Designing a minibinder against D-alanyl-D-alanine carboxypeptidase

Target, D-alanyl-D-alanine carboxypeptidase: MNKIDTLHPLIREEVRQLVDHVNTTILTSNVKMIVTQTLRTNAEQRVLFLKRPKVTNADAGQSIHNYGLAFDFCLSDGKKAIWETNKDFDADKQSDWMEVVALFKSNDYVWGGDFKSINDKPHFEKTFGNTWKTLMTKKRDINGYVIL

Starting binder: VFDEEAVIDILENFSDDYELEGLREVTDENGDTYSALLLTDKDTGKPKLVQYNRNTGRYEVYYFDDNDELVEEDMTEEEYKEAYPNMPILV

Folding the sequences together gives this model.
Amino acid sequence: MNKIDTLHPLIREEVRQLVDHVNTTILTSNVKMIVTQTLRTNAEQRVLFLKRPKVTNADAGQSIHNYGLAFDFCLSDGKKAIWETNKDFDADKQSDWMEVVALFKSNDYVWGGDFKSINDKPHFEKTFGNTWKTLMTKKRDINGYVIL
Amino acid sequence: VFDEEAVIDILENFSDDYELEGLREVTDENGDTYSALLLTDKDTGKPKLVQYNRNTGRYEVYYFDDNDELVEEDMTEEEYKEAYPNMPILV
């Protein structure tokens, strides 16, 4: 199953096209962007919330992932998954990770690496002016996605 | 870090008993890092979290039992292999 297929209908095709553009044009040979998580159900969020020591402050419905409006990624060089993002990083150098970040930010995605309280460098989201609090009050379409 | 072939294989060909919902490195509030799998048990439809603590070498498994109560398991690698023979070995 393609994890992009479970994203909210408003971003699903855009994310697919951006990931394809990254992997065909933006990144050099042998490095690819891999989407590793998209939609997370309320039950899944609940188990993450209950894990100790704590890995998240968000309970069910309190993560943008619960609405299909967020996704996580990593890079791969054809041999290893790459999660390290800030080694040798400075304003004058553009790593492959930061090339992906630049593309998604230019398409109005919010990058988790810019979060003040919890730095979440694999995370992107596009919420159309919503918070999880406003999303939880919205009506759902026939497939269960909030109507925006 | 995961081997890329293992990452692709985990994402595409995960166990018949589980659906893979997510794969990610996570950090807990104490600074320990984990290789984490978020799964759906196909028999129950309930989530399962499998975490390998890279700092300690131990596995942590979290899921809800038939009464929807959280079960927490903390295991050595050997105990994990015995309890979950069809699960991938994480790194």

Nothing here was measured: every structure and every outcome is a computed prediction.

1. Problem: In the starting binder, Gly22 grazes the target's Lys3, Thr36 and Gln37, while binder Leu49 rests against target Val47, Leu48 and Lys51. What does G22R + L49F do? Solution: Predicted affinity falls sharply, and the starting design remains the running best. No reliable pose emerges, so contacts cannot explain the loss. Either larger side chain might crowd the interface.

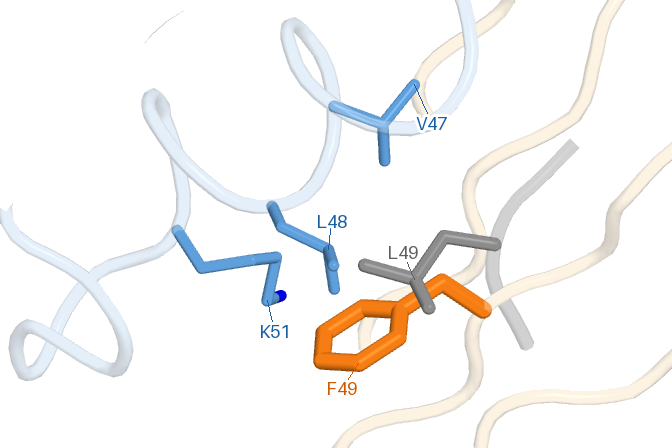
L49F is shown with target Val47, Leu48 and Lys51, with the old side chain gray, the new one orange and target residues blue. Throughout, dashed lines are the polar contacts of just the one model drawn; the description keeps to bonds found in a majority of the models.

2. Problem: Ala6, in a binder loop, makes no lasting contact with the target. How does A6D fare? Solution: The modelled interface improves, and this design becomes the running best. Asp6 brushes the target's Gly78 and Lys79. With so little direct contact, attraction between the new carboxylate and the lysine's positive charge is a plausible reason.

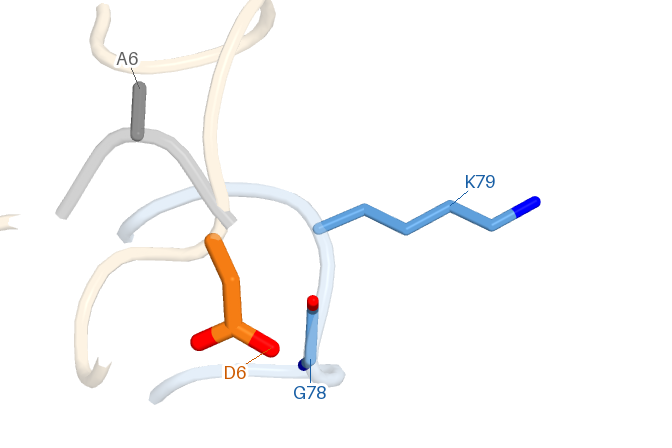
A6D is shown with target Gly78 and Lys79.

3. Problem: Binder Asp6 lightly touches target Gly78 and Lys79, and Glu21, on the binder's first strand, lies against the like-charged target Glu44. What follows from D6A + E21F? Solution: The pair underperforms the running best in silico and is dropped. Ala6 has no stable contact, and Phe21 lies against target Arg40 and Glu44. Among other shifts, binder Leu23 loses a backbone hydrogen bond to target Thr36. Undoing step 2 probably costs something, but the two mutations' shares cannot be separated.

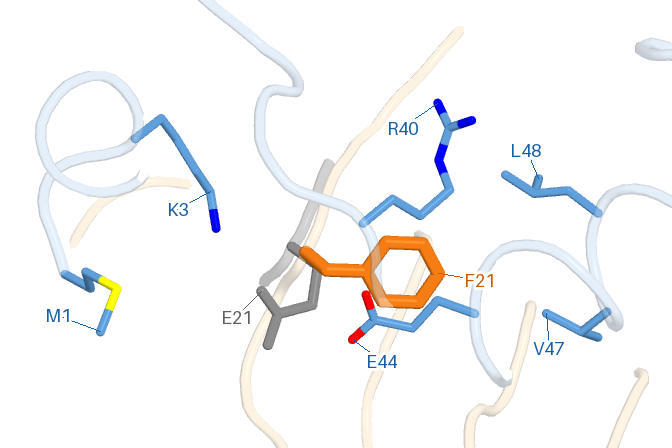
E21F is shown with target residues including Arg40 and Glu44.

4. Problem: Binder Glu21 sits against target Glu44, while the binder's loop residue Asn55 has no regular partner on the target. What is the effect of E21Q + N55D? Solution: Predicted affinity is about the same, and neither mutation is kept. Gln21 still touches Glu44, and Asp55 stays out of contact. Unless the two changes cancel, merely removing the negative charge at position 21 seems to offer little.

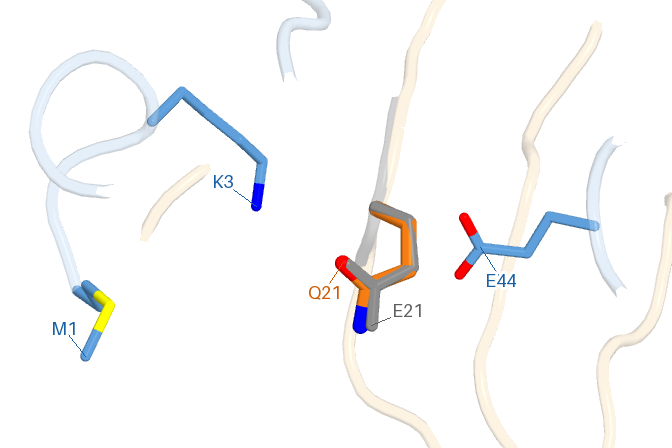
E21Q is shown with target Met1, Lys3 and Glu44.

5. Problem: Pro47, on the binder's third strand, nestles against Ala43, Glu44 and Val47 of a target helix. What happens with P47A? Solution: The modelled interface deteriorates badly, so proline stays. Ala47 reaches only Glu44. The proline ring probably supplies a close nonpolar fit against the helix, and its rigidity may also steady the binder's backbone.

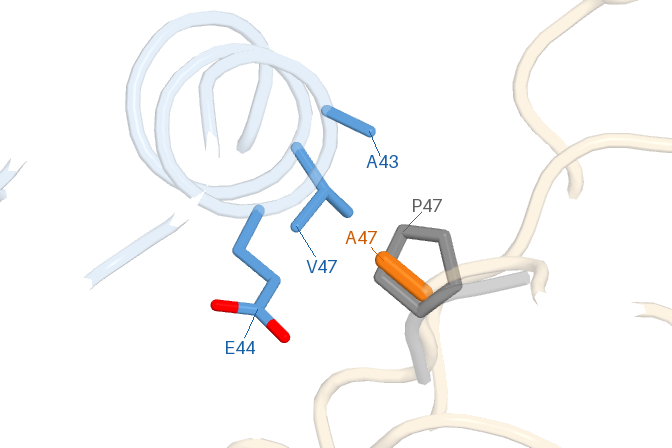
P47A is shown with target Ala43, Glu44 and Val47.

6. Problem: Arg24, on the binder's first strand, forms salt bridges with target Asp72 and Asp120 and leans on Trp83 and Pro122. Phe64, on its fourth strand, covers target Arg46, Val47 and Leu50. How does R24W + F64V compare with the running best? Solution: Predicted affinity decreases, and the pair is discarded. Trp24 meets target Gln37 and Leu48 instead of the aspartates, Val64 only skims Val47, and binder Tyr34 lets go of target Lys51. Lost charge pairing, lost nonpolar cover or both could be responsible.

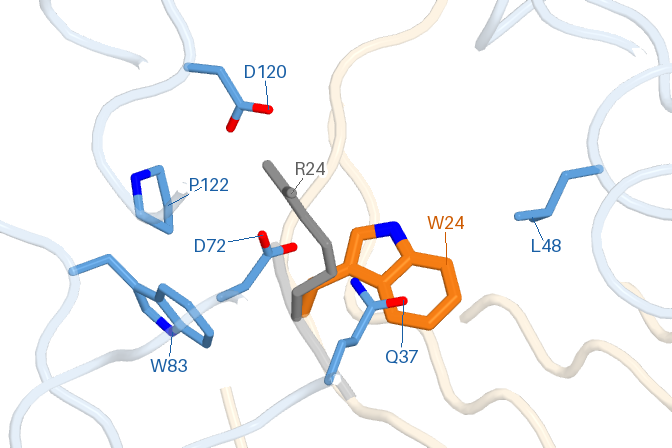
R24W is shown with target Gln37, Leu48, Asp72, Trp83, Asp120 and Pro122.

7. Problem: Leu20, on the binder's first strand, just reaches the target's Met1 and Lys3. What does L20F bring? Solution: It is predicted to diminish binding greatly, and leucine is retained. Phe20 makes a backbone hydrogen bond to Lys3 and touches target Thr36, while binder Arg24 loses contact with target Trp83. These modest changes do not explain so large a loss.

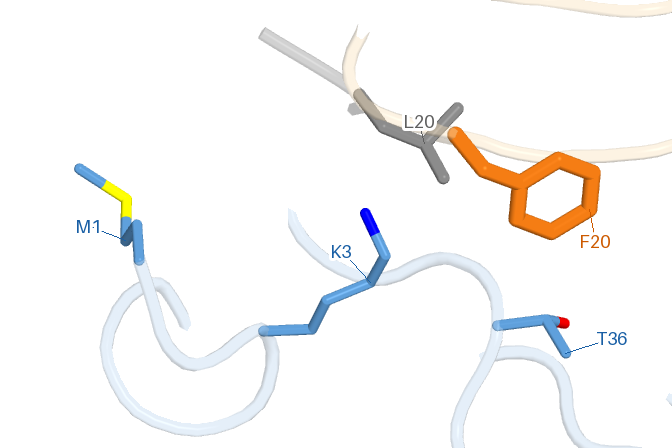
L20F is shown with target Met1, Lys3 and Thr36.

8. Problem: Glu60, on the binder's fourth strand, forms a salt bridge with target Lys51. What comes of E60D? Solution: Predicted affinity falls, leaving the running best unchanged. Asp60 has no persistent contact with the target. Aspartate carries the same charge but is one methylene shorter, which apparently leaves the lysine out of reach.

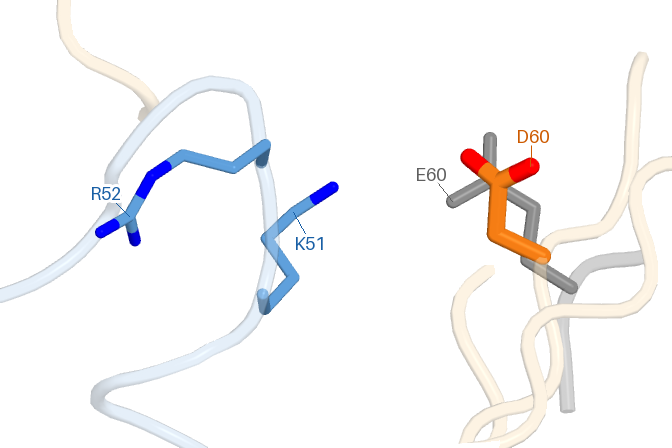
E60D is shown with target Lys51 and Arg52.

9. Problem: Binder Glu21 still holds its negative charge next to target Glu44. How does E21R fare? Solution: Predicted affinity rises, and the mutation joins A6D in the running best. Arg21 lies along Glu44, forms a salt bridge with it and donates a hydrogen bond to the backbone of target Leu39. Since the design with neutral glutamine made no headway in step 4, the gain probably owes more to these new interactions than to relief of repulsion.

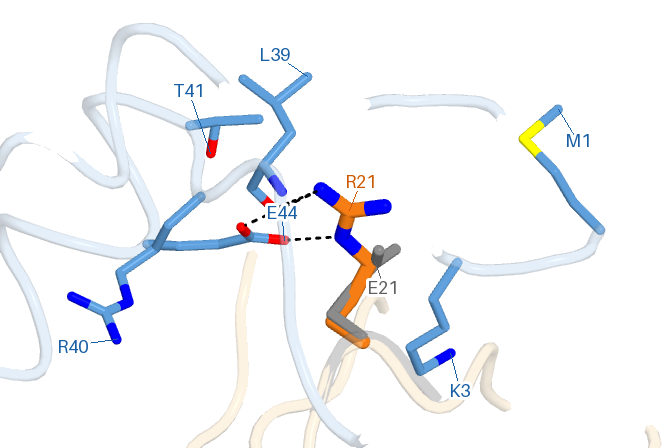
E21R is shown with target residues including Leu39, Arg40, Thr41 and Glu44.

10. Problem: Glu4, in a loop near the binder's N-terminus, makes glancing contact with target Lys79. What does E4A do? Solution: The modelled interface holds about level, and the mutation is not adopted. Ala4 touches Lys79 just as lightly. The glutamate seems to contribute little, even with an opposite charge nearby.

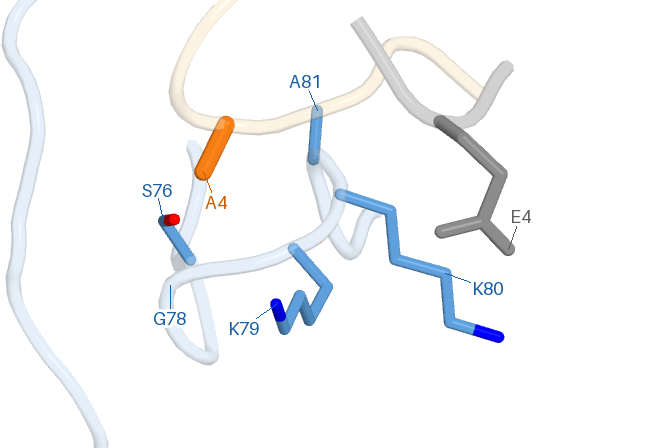
E4A is shown with target Ser76, Gly78, Lys79, Lys80 and Ala81, with the old binder overlaid on the new pose.

11. Problem: Binder Arg21 pairs with target Glu44 and hydrogen-bonds to the backbone of target Leu39. What is the result of R21F? Solution: The variant underperforms in silico, so arginine stays. Phe21 rests on target Arg40 and Glu44 but can make neither polar interaction. Binder Leu23 also loses its backbone hydrogen bonds to target Thr36, echoing step 3. New contacts from binder Val26 and Tyr34 to target Pro53 apparently fail to compensate.

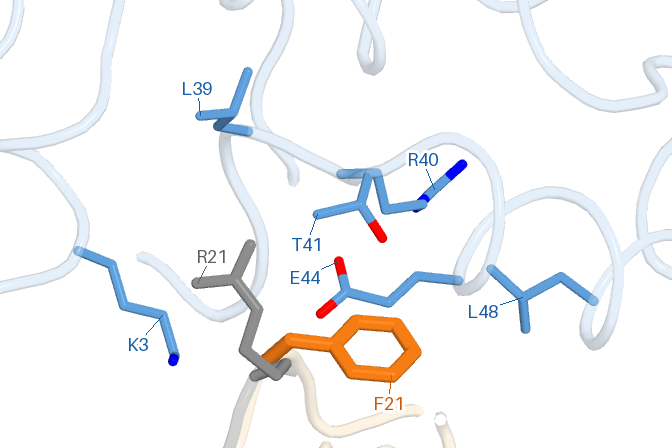
R21F is shown with target residues including Leu39, Arg40 and Glu44.

12. Problem: Leu49, on the binder's third strand, contacts target Val47, Leu48 and Lys51. How does L49V compare? Solution: Predicted affinity hardly moves, and the running best keeps leucine. Val49 holds on to Val47 and Lys51 but gives up Leu48, which binder Leu38 now touches amid other small shifts. A smaller nonpolar side chain seems adequate here, perhaps because another residue takes up the slack.

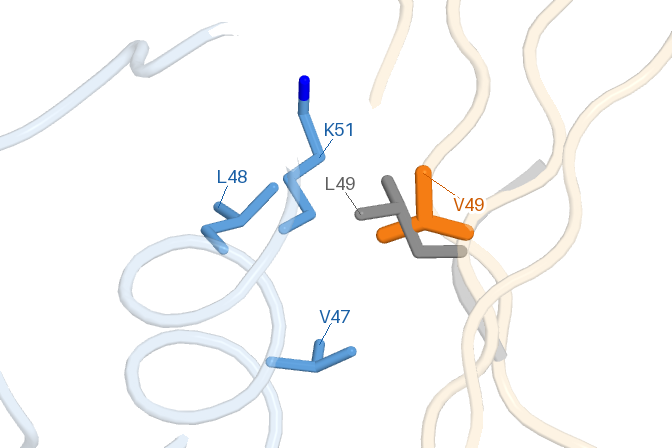
L49V is shown with target Val47, Leu48 and Lys51.

13. Problem: Leu23, on the binder's first strand, touches Thr36 on a target strand and hydrogen-bonds to it through the backbone. What happens with L23V? Solution: The two designs perform about equally in silico, and the mutation is set aside. Val23 loses the packing but preserves the hydrogen bonds, suggesting that this position works mainly through its backbone.

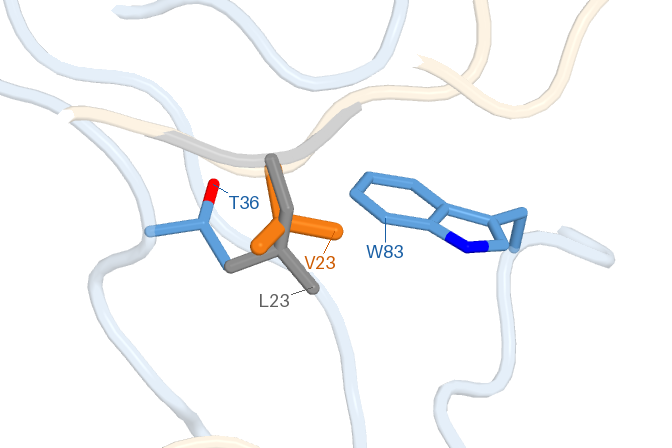
L23V is shown with target Thr36 and Trp83.

14. Problem: Binder Arg24 forms salt bridges with target Asp72 and Asp120 and lies against Pro122. What follows from R24K? Solution: Predicted affinity is essentially unchanged, and arginine remains. Lys24 keeps both salt bridges and the Pro122 contact, and also touches target Trp83. A positive charge on a long side chain appears to be enough for this acidic site.

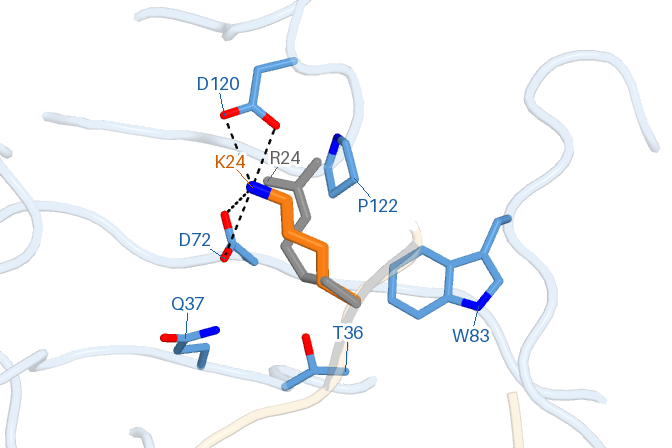
R24K is shown with target residues including Asp72, Trp83, Asp120 and Pro122.

15. Problem: The binder's loop residues Glu4 and Asn30 graze target Lys79 and Pro53, respectively. What is the effect of E4W + N30W? Solution: The modelled interface neither improves nor deteriorates appreciably, and neither mutation is carried forward. Trp4 only skims target Lys79 and Lys80, while Trp30 settles against Pro53 and binder Val7 gains contact with target Ile34. Extra aromatic surface in these loops seems to bring no net benefit.

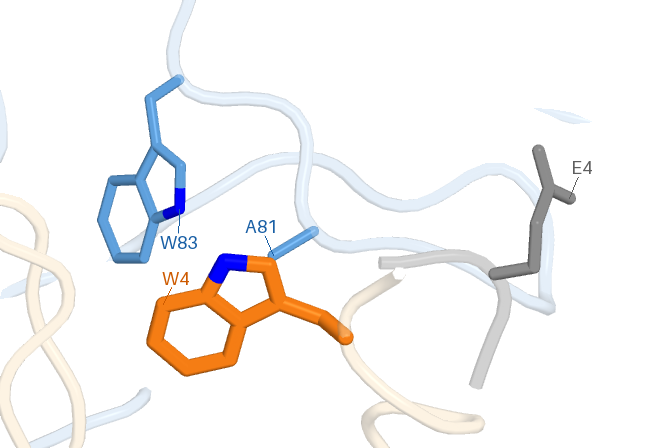
E4W is shown with target Ala81 and Trp83, with the old binder overlaid on the new pose.

16. Problem: Binder Arg21 engages the target's Glu44 side chain and Leu39 backbone. What does R21I do? Solution: It is predicted to diminish binding and is not kept. Ile21 still lies against Glu44, but the salt bridge and hydrogen bond are gone. Taken with step 11, this suggests that nonpolar packing, whether aromatic or aliphatic, cannot replace arginine's polar interactions here.

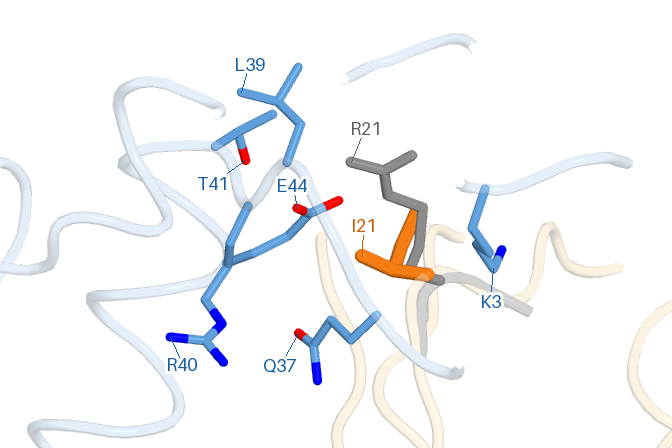
R21I is shown with target residues including Gln37, Leu39, Arg40 and Glu44.

17. Problem: Ala36, on the binder's second strand, has no lasting target contact, while Gln51, on its third, touches and hydrogen-bonds to the target's Lys51. How does A36Q + Q51N fare? Solution: Predicted affinity increases, and both mutations enter the running best. Gln36 lightly touches target Leu48, Lys51 and Val55, and Asn51 stays against Lys51 without the hydrogen bond. Binder Val26 also comes to rest on Val55. Lengthening one side chain while shortening the other may improve the fit around this target loop, but the contacts give no firm explanation, and neither mutation can be credited alone.

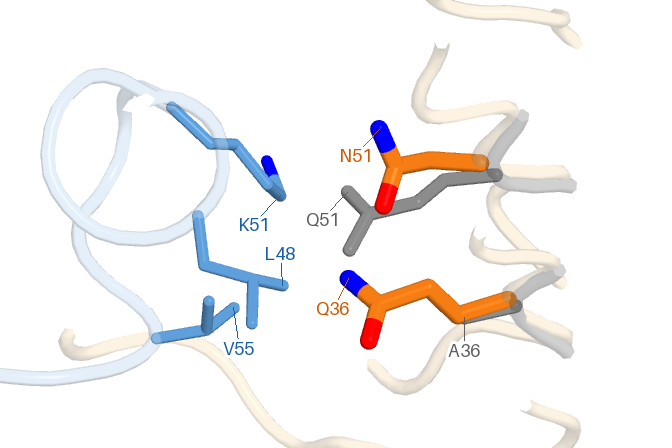
A36Q + Q51N is shown with target Leu48, Lys51 and Val55.

The best design overall comes from step 17. It carries A6D + E21R + A36Q + Q51N, has a confidently modelled interface and far outperforms the starting binder in silico.

Final binder: VFDEEDVIDILENFSDDYELRGLREVTDENGDTYSQLLLTDKDTGKPKLVNYNRNTGRYEVYYFDDNDELVEEDMTEEEYKEAYPNMPILV

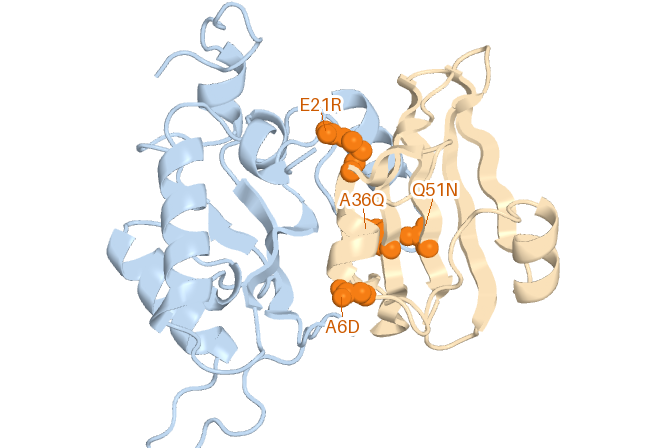
The whole final complex is shown with the target pale blue, the binder pale orange and the side chains that differ from the start as orange spheres.

For this target, the predictions favor a binder whose strands present complementary charges on side chains long enough to reach their partners. Of the residues tried at binder position 21, arginine does best, engaging target Glu44 and the Leu39 backbone. Binder position 24 can use arginine or lysine to pair with target Asp72 and Asp120, and position 60 needs the length of glutamate to reach target Lys51. Binder Tyr34 and Tyr62 also contact that lysine, and Gln36 and Asn51 are favored around it as a pair. Aspartate at binder position 6, near target Lys79, is preferred over alanine.

The predictions also favor a close nonpolar fit against the target helix that carries Val47: proline at binder position 47 and leucine or valine at 49. Binder Phe64 covers the same helix, though it was never changed alone. At binder position 23, leucine or valine preserves the backbone hydrogen bonds to target Thr36.

The binder changes predicted to weaken binding, and so to avoid, are alanine at 47, phenylalanine at 20, aspartate at 60, and phenylalanine or isoleucine in place of Arg21. The same holds for G22R + L49F and R24W + F64V, although the cause within each pair is unresolved.